# Fitting an antibody to an acidic surface of an HPr domain

A surface rich in carboxylates poses a chemical problem. Charged groups are well solvated, so a binder that covers them must make up for the water it displaces, while also fitting the nonpolar side chains and exposed backbone between them. The target here, an HPr domain-containing protein from Oscillospiraceae, presents such a surface, and the binder is an antibody Fv.

Target sequence: MRKEDIPKGIITNMIKAYIRINDLNDIKTLHEAALSCKYDLVVQSVTKILNPKSLMGIFGLGTKKTVSLVAKYDDKRDFLEKFGDLIST

Starting design: VH: QVQLVQSGAEVKKPGASVKVSCKAFGYTFTDQKIHWVRQAPGQGLEWVGWIYPNFDAANYAQKFQGRVTMTRDTSISTAYMELSRLRSDDTAVYYCARRDSKIRALDIWGQGTMVTVSS VL: DIQMTQSPSSVSASVGDRVTIACRASESIRSSVNWYQQRPGKAPQLLIYAASNLQSGVPSRFSGSGSGTDFTLTINSLQPEDFATYYCQQNFRSPWTFGGGTKLEIK

This is the structural model for those sequences.
Amino acid sequence: MRKEDIPKGIITNMIKAYIRINDLNDIKTLHEAALSCKYDLVVQSVTKILNPKSLMGIFGLGTKKTVSLVAKYDDKRDFLEKFGDLIST
Amino acid sequence: QVQLVQSGAEVKKPGASVKVSCKAFGYTFTDQKIHWVRQAPGQGLEWVGWIYPNFDAANYAQKFQGRVTMTRDTSISTAYMELSRLRSDDTAVYYCARRDSKIRALDIWGQGTMVTVSS
Amino acid sequence: DIQMTQSPSSVSASVGDRVTIACRASESIRSSVNWYQQRPGKAPQLLIYAASNLQSGVPSRFSGSGSGTDFTLTINSLQPEDFATYYCQQNFRSPWTFGGGTKLEIK
């Protein structure tokens, strides 16, 4: 019982949100907001894991899709400051 | 047309609280942040904070942390800023402004609410 | 916090003049600068966003430029209605901060 509780290396100070990317303006918004972040970020789609701080990386994201944005720092207010406009609800 | 209409002027004594309202017209209230900016007489602009109505989340400048509360009522498209434990240097015009999500700037401003704090 | 240093603090100019107002950020903020005009007794109004983009309805005599730490607002052919105070503002990182303002007086 307790052996199944062994940590799997999960990062506990994370924020995950689904974001909607409709057009190139949303990609620009994502990239510029990511560049202002002091914490690490990952964008996950079905087939890709991308660094939104990398322009080359996020050009491969495409448009008209919903993807995961993961921030490796637990600052909800800063996250909403930067990425709130993209969050899919 | 898009506009923000604020509550009227307030005169308060030190130690009291004030709550300023900001009613939005002509756009989807929940989609855009509302920022609060104040201006003491003859002085420049000072950022107080924002509320994001869709998330009921707010962020405050450190100077106001613990004394300011920003809330909203989405049923009447209205944002509020409450400032407590008032002192004379809180005397200012308080503006609400919409932050447009596409241009990331304060594109629509309320008319301002004068708050005077005096003995 | 990112400090925005605005200069000059005031300027006097004649109708028809070209006026340039400077704003310097304490660290690189790319193009994350907005400019506002405030006429006496009125709320501020947005002029320029993202350093160089003219807001809808703003006369073309206004323009903005710069990136990194150094930014300018230029008014070509100054008009009487341009008597106002001008503020730069950074939106790169919280807290949002304003320059100290530049008061433009018409001779």

All structures and outcomes below are computed predictions, which may differ from what a binding experiment would measure. Binder residues carry H: for the heavy chain or L: for the light chain, and target residues have no prefix. Numbering is sequential along each chain.

At the start, the heavy chain faces the target from R77 to I87, and the light chain covers L35, S36 and K38 and also reaches E81. Each mutant is compared with the reference, the best design so far.

## 1. H:W50->R, H:A58->E, H:S101->Q, L:S94->F

Together, H:W50->R, H:A58->E, H:S101->Q and L:S94->F make the Fv far less likely to bind, by the model. In the reference, H:W50 lies against E81 and hydrogen-bonds to it, the H:A58 backbone bonds to R77, H:S101 rests on D85, and L:S94 grazes E81. The mutant cannot be placed reliably, so the loss cannot be traced to one mutation.

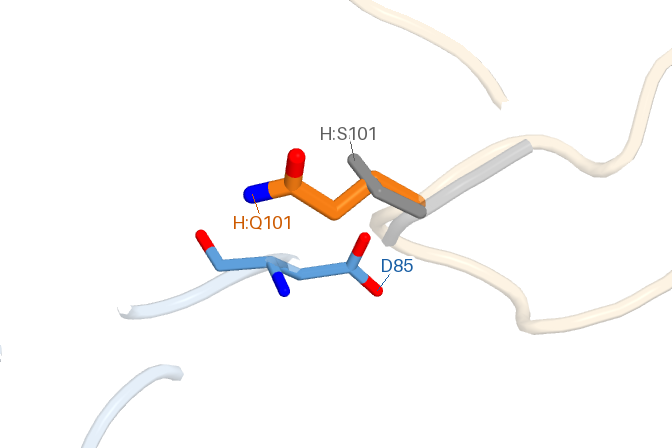
H:S101->Q near D85, overlaid on the reference pose, with the old side chain gray, the new one orange and the target blue. In every panel, a dashed line is a polar contact in that particular model; the discussion ignores those that don't recur across predictions.

## 2. H:F55->L

With H:F55->L, the Fv is predicted to bind more weakly. This CDR-H2 phenylalanine covers L80, G84 and I87, a nonpolar patch. The mutant has no dependable pose, but leucine is smaller and lacks a flat ring, so it probably covers the patch less well. Phenylalanine stays.

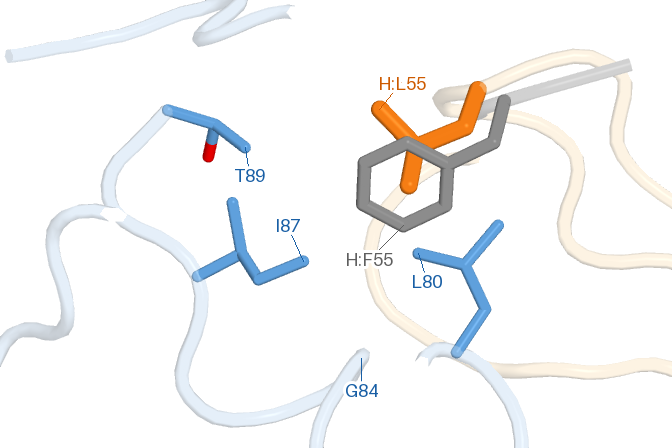
H:F55->L beside L80, G84, I87 and T89.

## 3. H:N54->R

The predicted effect of H:N54->R is positive. Asparagine at this CDR-H2 position only brushes T89, whereas arginine hydrogen-bonds to the backbone of I87 and S88. Its length and guanidinium donors plausibly suit a loop with accessible carbonyls. Elsewhere, L:S94 gains a hydrogen bond to E81. This mutant becomes the reference.

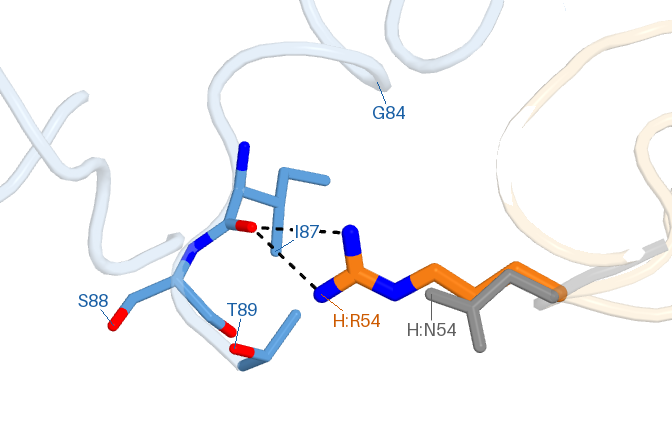
H:N54->R beside G84, I87, S88 and T89.

## 4. H:R99->D, H:S101->D

The mutant carrying H:R99->D and H:S101->D is predicted to bind far more weakly. Both CDR-H3 positions face D85, arginine forming a salt bridge and serine lying against it. No reliable pose emerges, but repulsion between the new carboxylates and D85 is a likely cause. Neither mutation is kept.

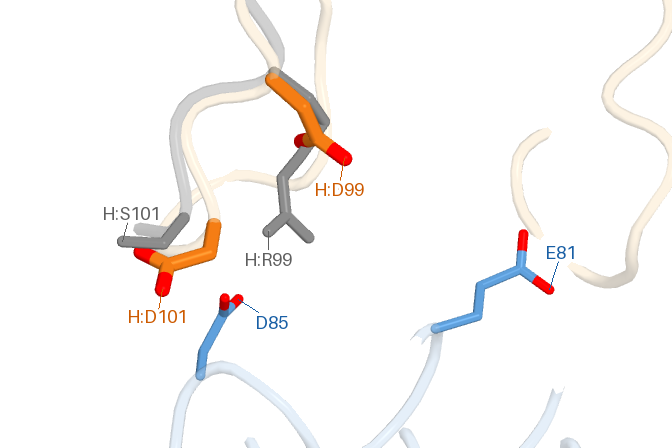
H:R99->D and H:S101->D near E81 and D85, overlaid on the reference pose.

## 5. H:W50->K, H:Y52->F, H:A58->R, H:R104->Y

Combining H:W50->K, H:Y52->F, H:A58->R and H:R104->Y has a large negative predicted effect. In the reference, H:W50 holds E81, while H:Y52 lies on G84 and hydrogen-bonds to D85. H:A58 and H:R104 here only skim R77 and T29, respectively. Losing the indole and the tyrosine hydroxyl could explain the result, although the mutant's placement is uncertain and the mutations cannot be separated. The reference stands.

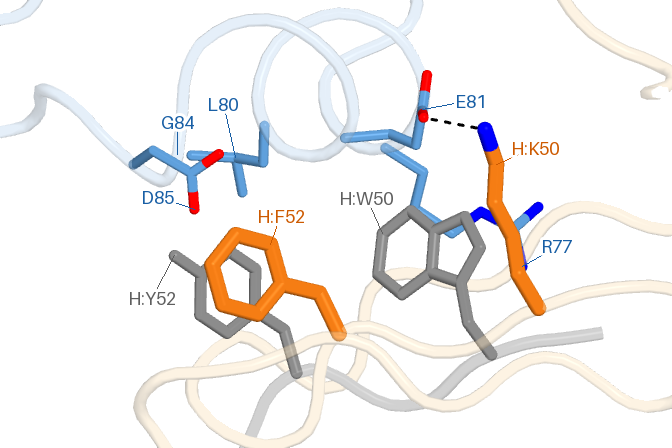
H:Y52->F and H:W50->K with R77, L80, E81, G84 and D85.

## 6. H:S101->G, L:I29->V

After H:S101->G and L:I29->V, the Fv is more likely to bind, by the model. Glycine gives up most of serine's contact with D85, and neither residue at L:29 in CDR-L1 steadily touches the target. Elsewhere, H:K33 gains a hydrogen bond to the L80 backbone and L:R93 settles against S36, while H:F55 loses contact with G84. The mutated residues' own contacts do not explain the gain. Both mutations carry forward.

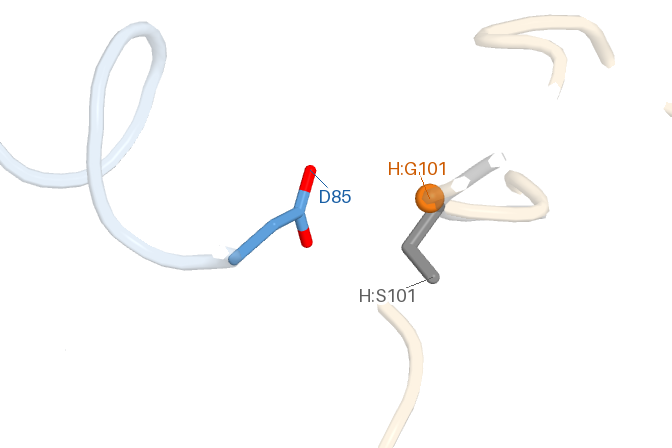
H:S101->G beside D85.

## 7. H:R99->D

On its own, H:R99->D has a strongly negative predicted effect. It removes the salt bridge with D85, and the model finds no convincing pose. This charge reversal is therefore sufficient for a large loss without an aspartate at H:101, presumably because attraction becomes repulsion. Arginine stays.

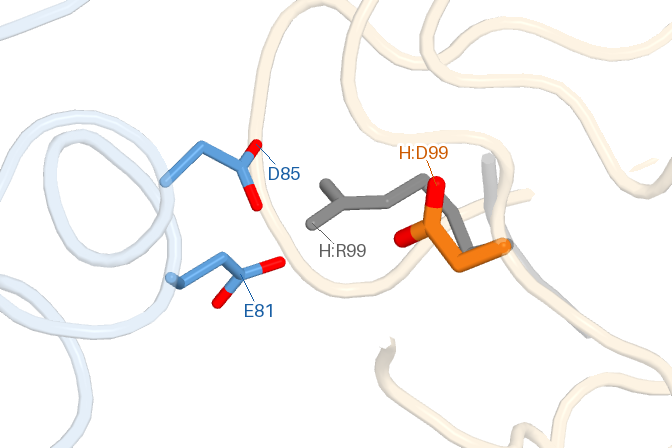
H:R99->D near E81 and D85, overlaid on the reference pose.

## 8. H:K33->T, H:G101->S, L:R30->S, L:V33->L

With H:K33->T, H:G101->S, L:R30->S and L:V33->L, the Fv is predicted to bind more tightly. H:T33 abandons lysine's contacts with L80 and E81, and the restored H:S101 again rests on D85. L:S30 hydrogen-bonds to E32, replacing arginine's salt bridge there and its contact with L35. Position L:33 has no steady target contact before or after.

Meanwhile, H:F55 regains G84, H:R104 lies against T29, and the L:S31 backbone bonds to E32. Better seating of the loops may outweigh the lost contacts, but no single mutation can take the credit. All four enter the reference.

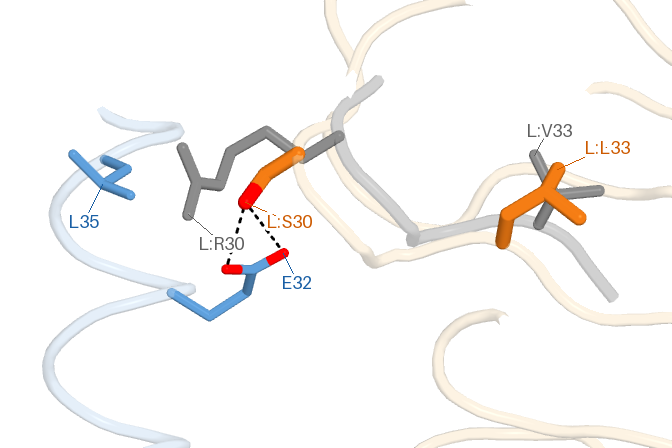
L:R30->S and L:V33->L, shown with E32 and L35.

## 9. H:Y52->N

H:Y52->N leaves the Fv less likely to bind, by the model. The CDR-H2 tyrosine lies over G84 and hydrogen-bonds to the backbone of G84 and D85 and to the D85 side chain. Asparagine makes no lasting contact. Although polar, it appears too short to take over these roles, and tyrosine is retained.

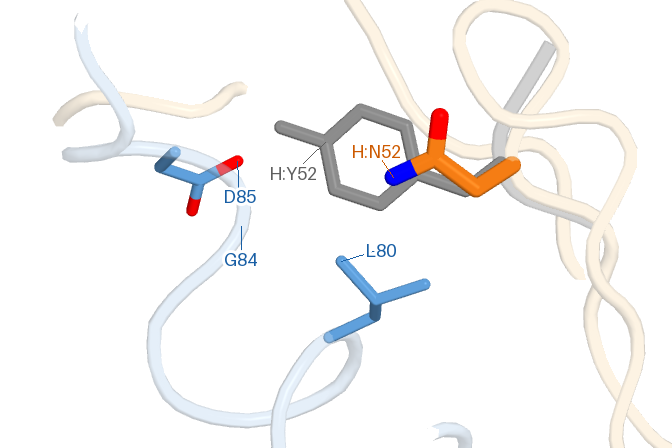
H:Y52->N beside L80, G84 and D85.

## 10. H:F55->L, H:S101->R

Pairing H:F55->L with H:S101->R gives a mutant predicted to bind much more weakly. Leucine keeps L80 but loses G84 and I87. H:R101 lies against D85 and bonds to the backbone of G84 and D85, while H:Y52 loses those same backbone bonds and its packing on G84. The arginine thus seems to compete with the tyrosine, though its effect is not isolated. A new hydrogen bond from H:N59 to E81 does not compensate, and the pair is dropped.

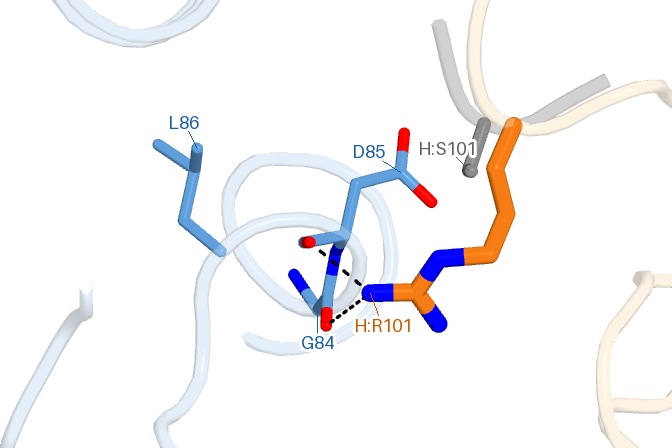
H:S101->R beside G84, D85 and L86.

## 11. H:A58->I, H:R99->V

For H:A58->I with H:R99->V, the predicted effect is large and negative. Neither new residue steadily contacts the target, so the backbone bond to R77 and the salt bridge to D85 disappear. H:R104 also loses its salt bridge to D85, and H:W50 and L:S30 lose their hydrogen bonds to E81 and E32, respectively. Together with mutant 7, this suggests that H:R99 anchors a wider network, although isoleucine may contribute to the loss. The reference is unchanged.

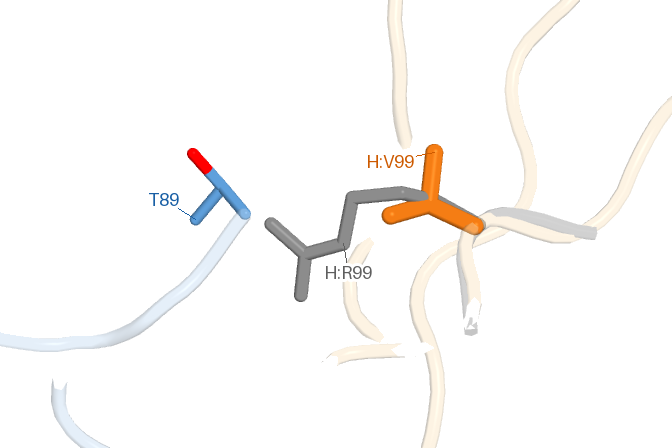
H:R99->V near T89, with the reference binder overlaid on the mutant's pose.

## 12. H:R104->E, L:S31->R

H:R104->E and L:S31->R make binding much less likely, by the model. In the reference, H:R104 of CDR-H3 lies along T29, bonds to the K82 backbone and pairs with D85, while the L:S31 backbone bonds to E32. The mutant has no trustworthy pose. Glutamate probably repels D85, and a bulky arginine might also disturb CDR-L1. Neither is adopted.

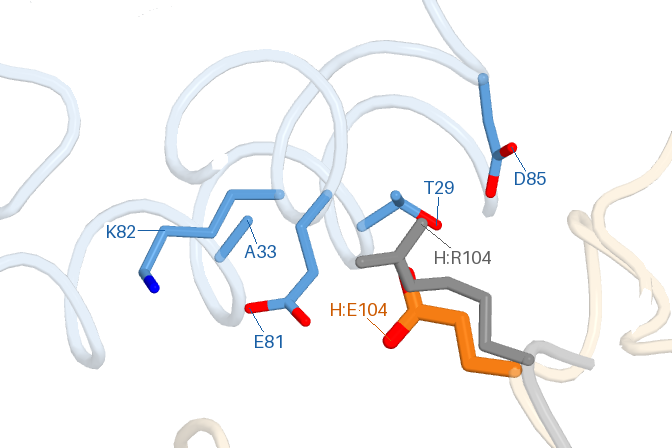
H:R104->E among T29, A33, E81, K82 and D85, overlaid on the reference pose.

## 13. H:Q32->S, H:K102->R, L:S32->R, L:W96->Y

The mutant with H:Q32->S, H:K102->R, L:S32->R and L:W96->Y is predicted to bind more weakly. Both heavy-chain positions have little or no target contact before or after. L:R32 replaces serine's hydrogen bonds to E32 with packing and a salt bridge, and L:Y96 touches and hydrogen-bonds to E81, which L:W96 does not steadily reach in this reference.

However, the bonds from H:R104 to K82 and from L:S31 to E32 vanish, as does the contact of L:F92 with E32. Favorable local chemistry may come at the expense of neighboring residues. The set is discarded.

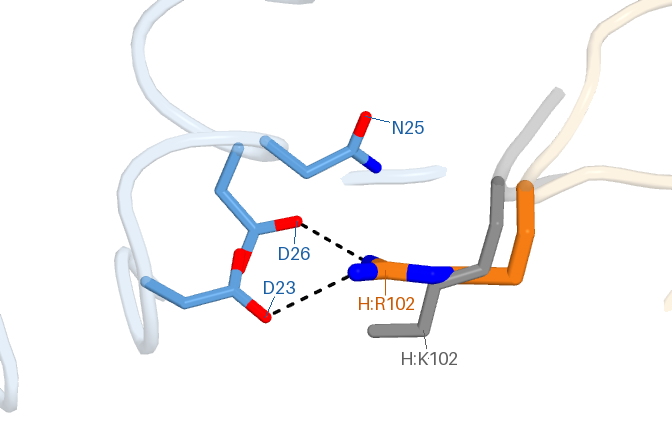
H:K102->R near D23, N25 and D26.

## 14. H:K102->H, L:F92->H

The predicted effect of H:K102->H with L:F92->H is negative. H:K102 has only glancing contacts to lose, but L:F92 in CDR-L3 spans E32, L35 and S36. L:H92 retains only the packing and backbone bond at S36, and L:S31 and L:S32 lose hydrogen bonds to E32. The smaller, more polar ring probably fits this helix less well, although the lysine's charge could also matter. Neither mutation carries forward.

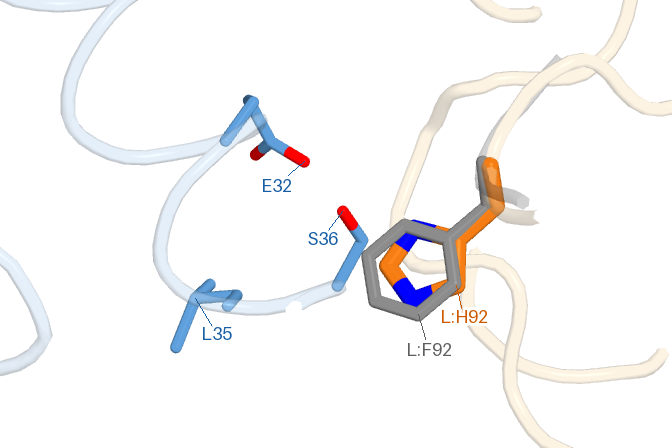
L:F92->H beside E32, L35 and S36.

## 15. H:W50->K, L:F92->K

With H:W50->K and L:F92->K, the Fv is far less likely to bind, by the model. It adopts a different pose, in which H:K50 pairs with D85 in place of tryptophan's hold on E81. L:K92 leaves E32, L35 and S36 and merely grazes N25, T29 and D85. Even on an acidic surface, positive charge seems a poor substitute for these rings, and the reference stands.

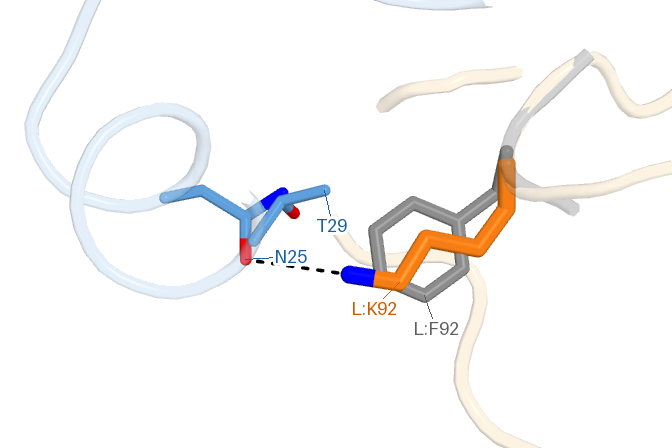
L:F92->K near N25 and T29, with the reference binder overlaid on the mutant's pose.

## The best design and what the target wants

Mutant 8 ranks highest and is predicted to bind far more tightly than the start, with moderate confidence in its interface. It differs from the start by H:K33->T, H:N54->R, L:I29->V, L:R30->S and L:V33->L.

Final design: VH: QVQLVQSGAEVKKPGASVKVSCKAFGYTFTDQTIHWVRQAPGQGLEWVGWIYPRFDAANYAQKFQGRVTMTRDTSISTAYMELSRLRSDDTAVYYCARRDSKIRALDIWGQGTMVTVSS VL: DIQMTQSPSSVSASVGDRVTIACRASESVSSSLNWYQQRPGKAPQLLIYAASNLQSGVPSRFSGSGSGTDFTLTINSLQPEDFATYYCQQNFRSPWTFGGGTKLEIK

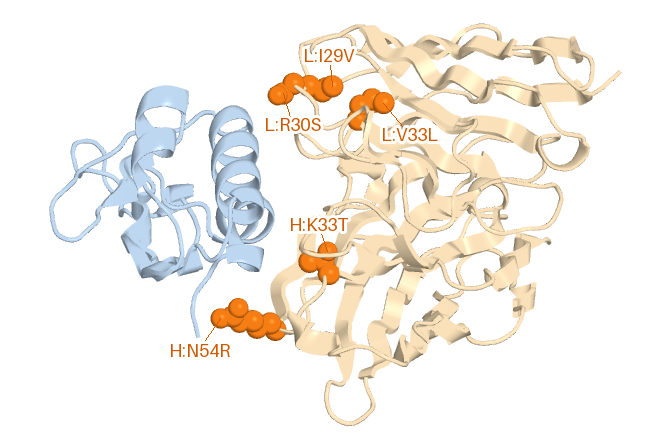
The final complex, with the target pale blue, the binder pale orange and side chains that differ from the start as orange spheres.

The predictions favor arginines at H:99 and H:104 to pair with D85, and at H:54 to reach the backbone of I87 and S88. They also favor aromatic rings around these charges: H:W50 on E81, H:Y52 on G84 and D85, H:F55 across L80, G84 and I87, and L:F92 along E32, L35 and S36. Small residues complete the modelled fit, with serine or glycine at H:101 and serines at L:30 to L:32 bonding to E32, although this evidence comes from combined mutations.

By the model, a binder should avoid carboxylates facing D85, smaller or charged replacements for those rings, and long side chains that gain a contact by displacing their neighbors.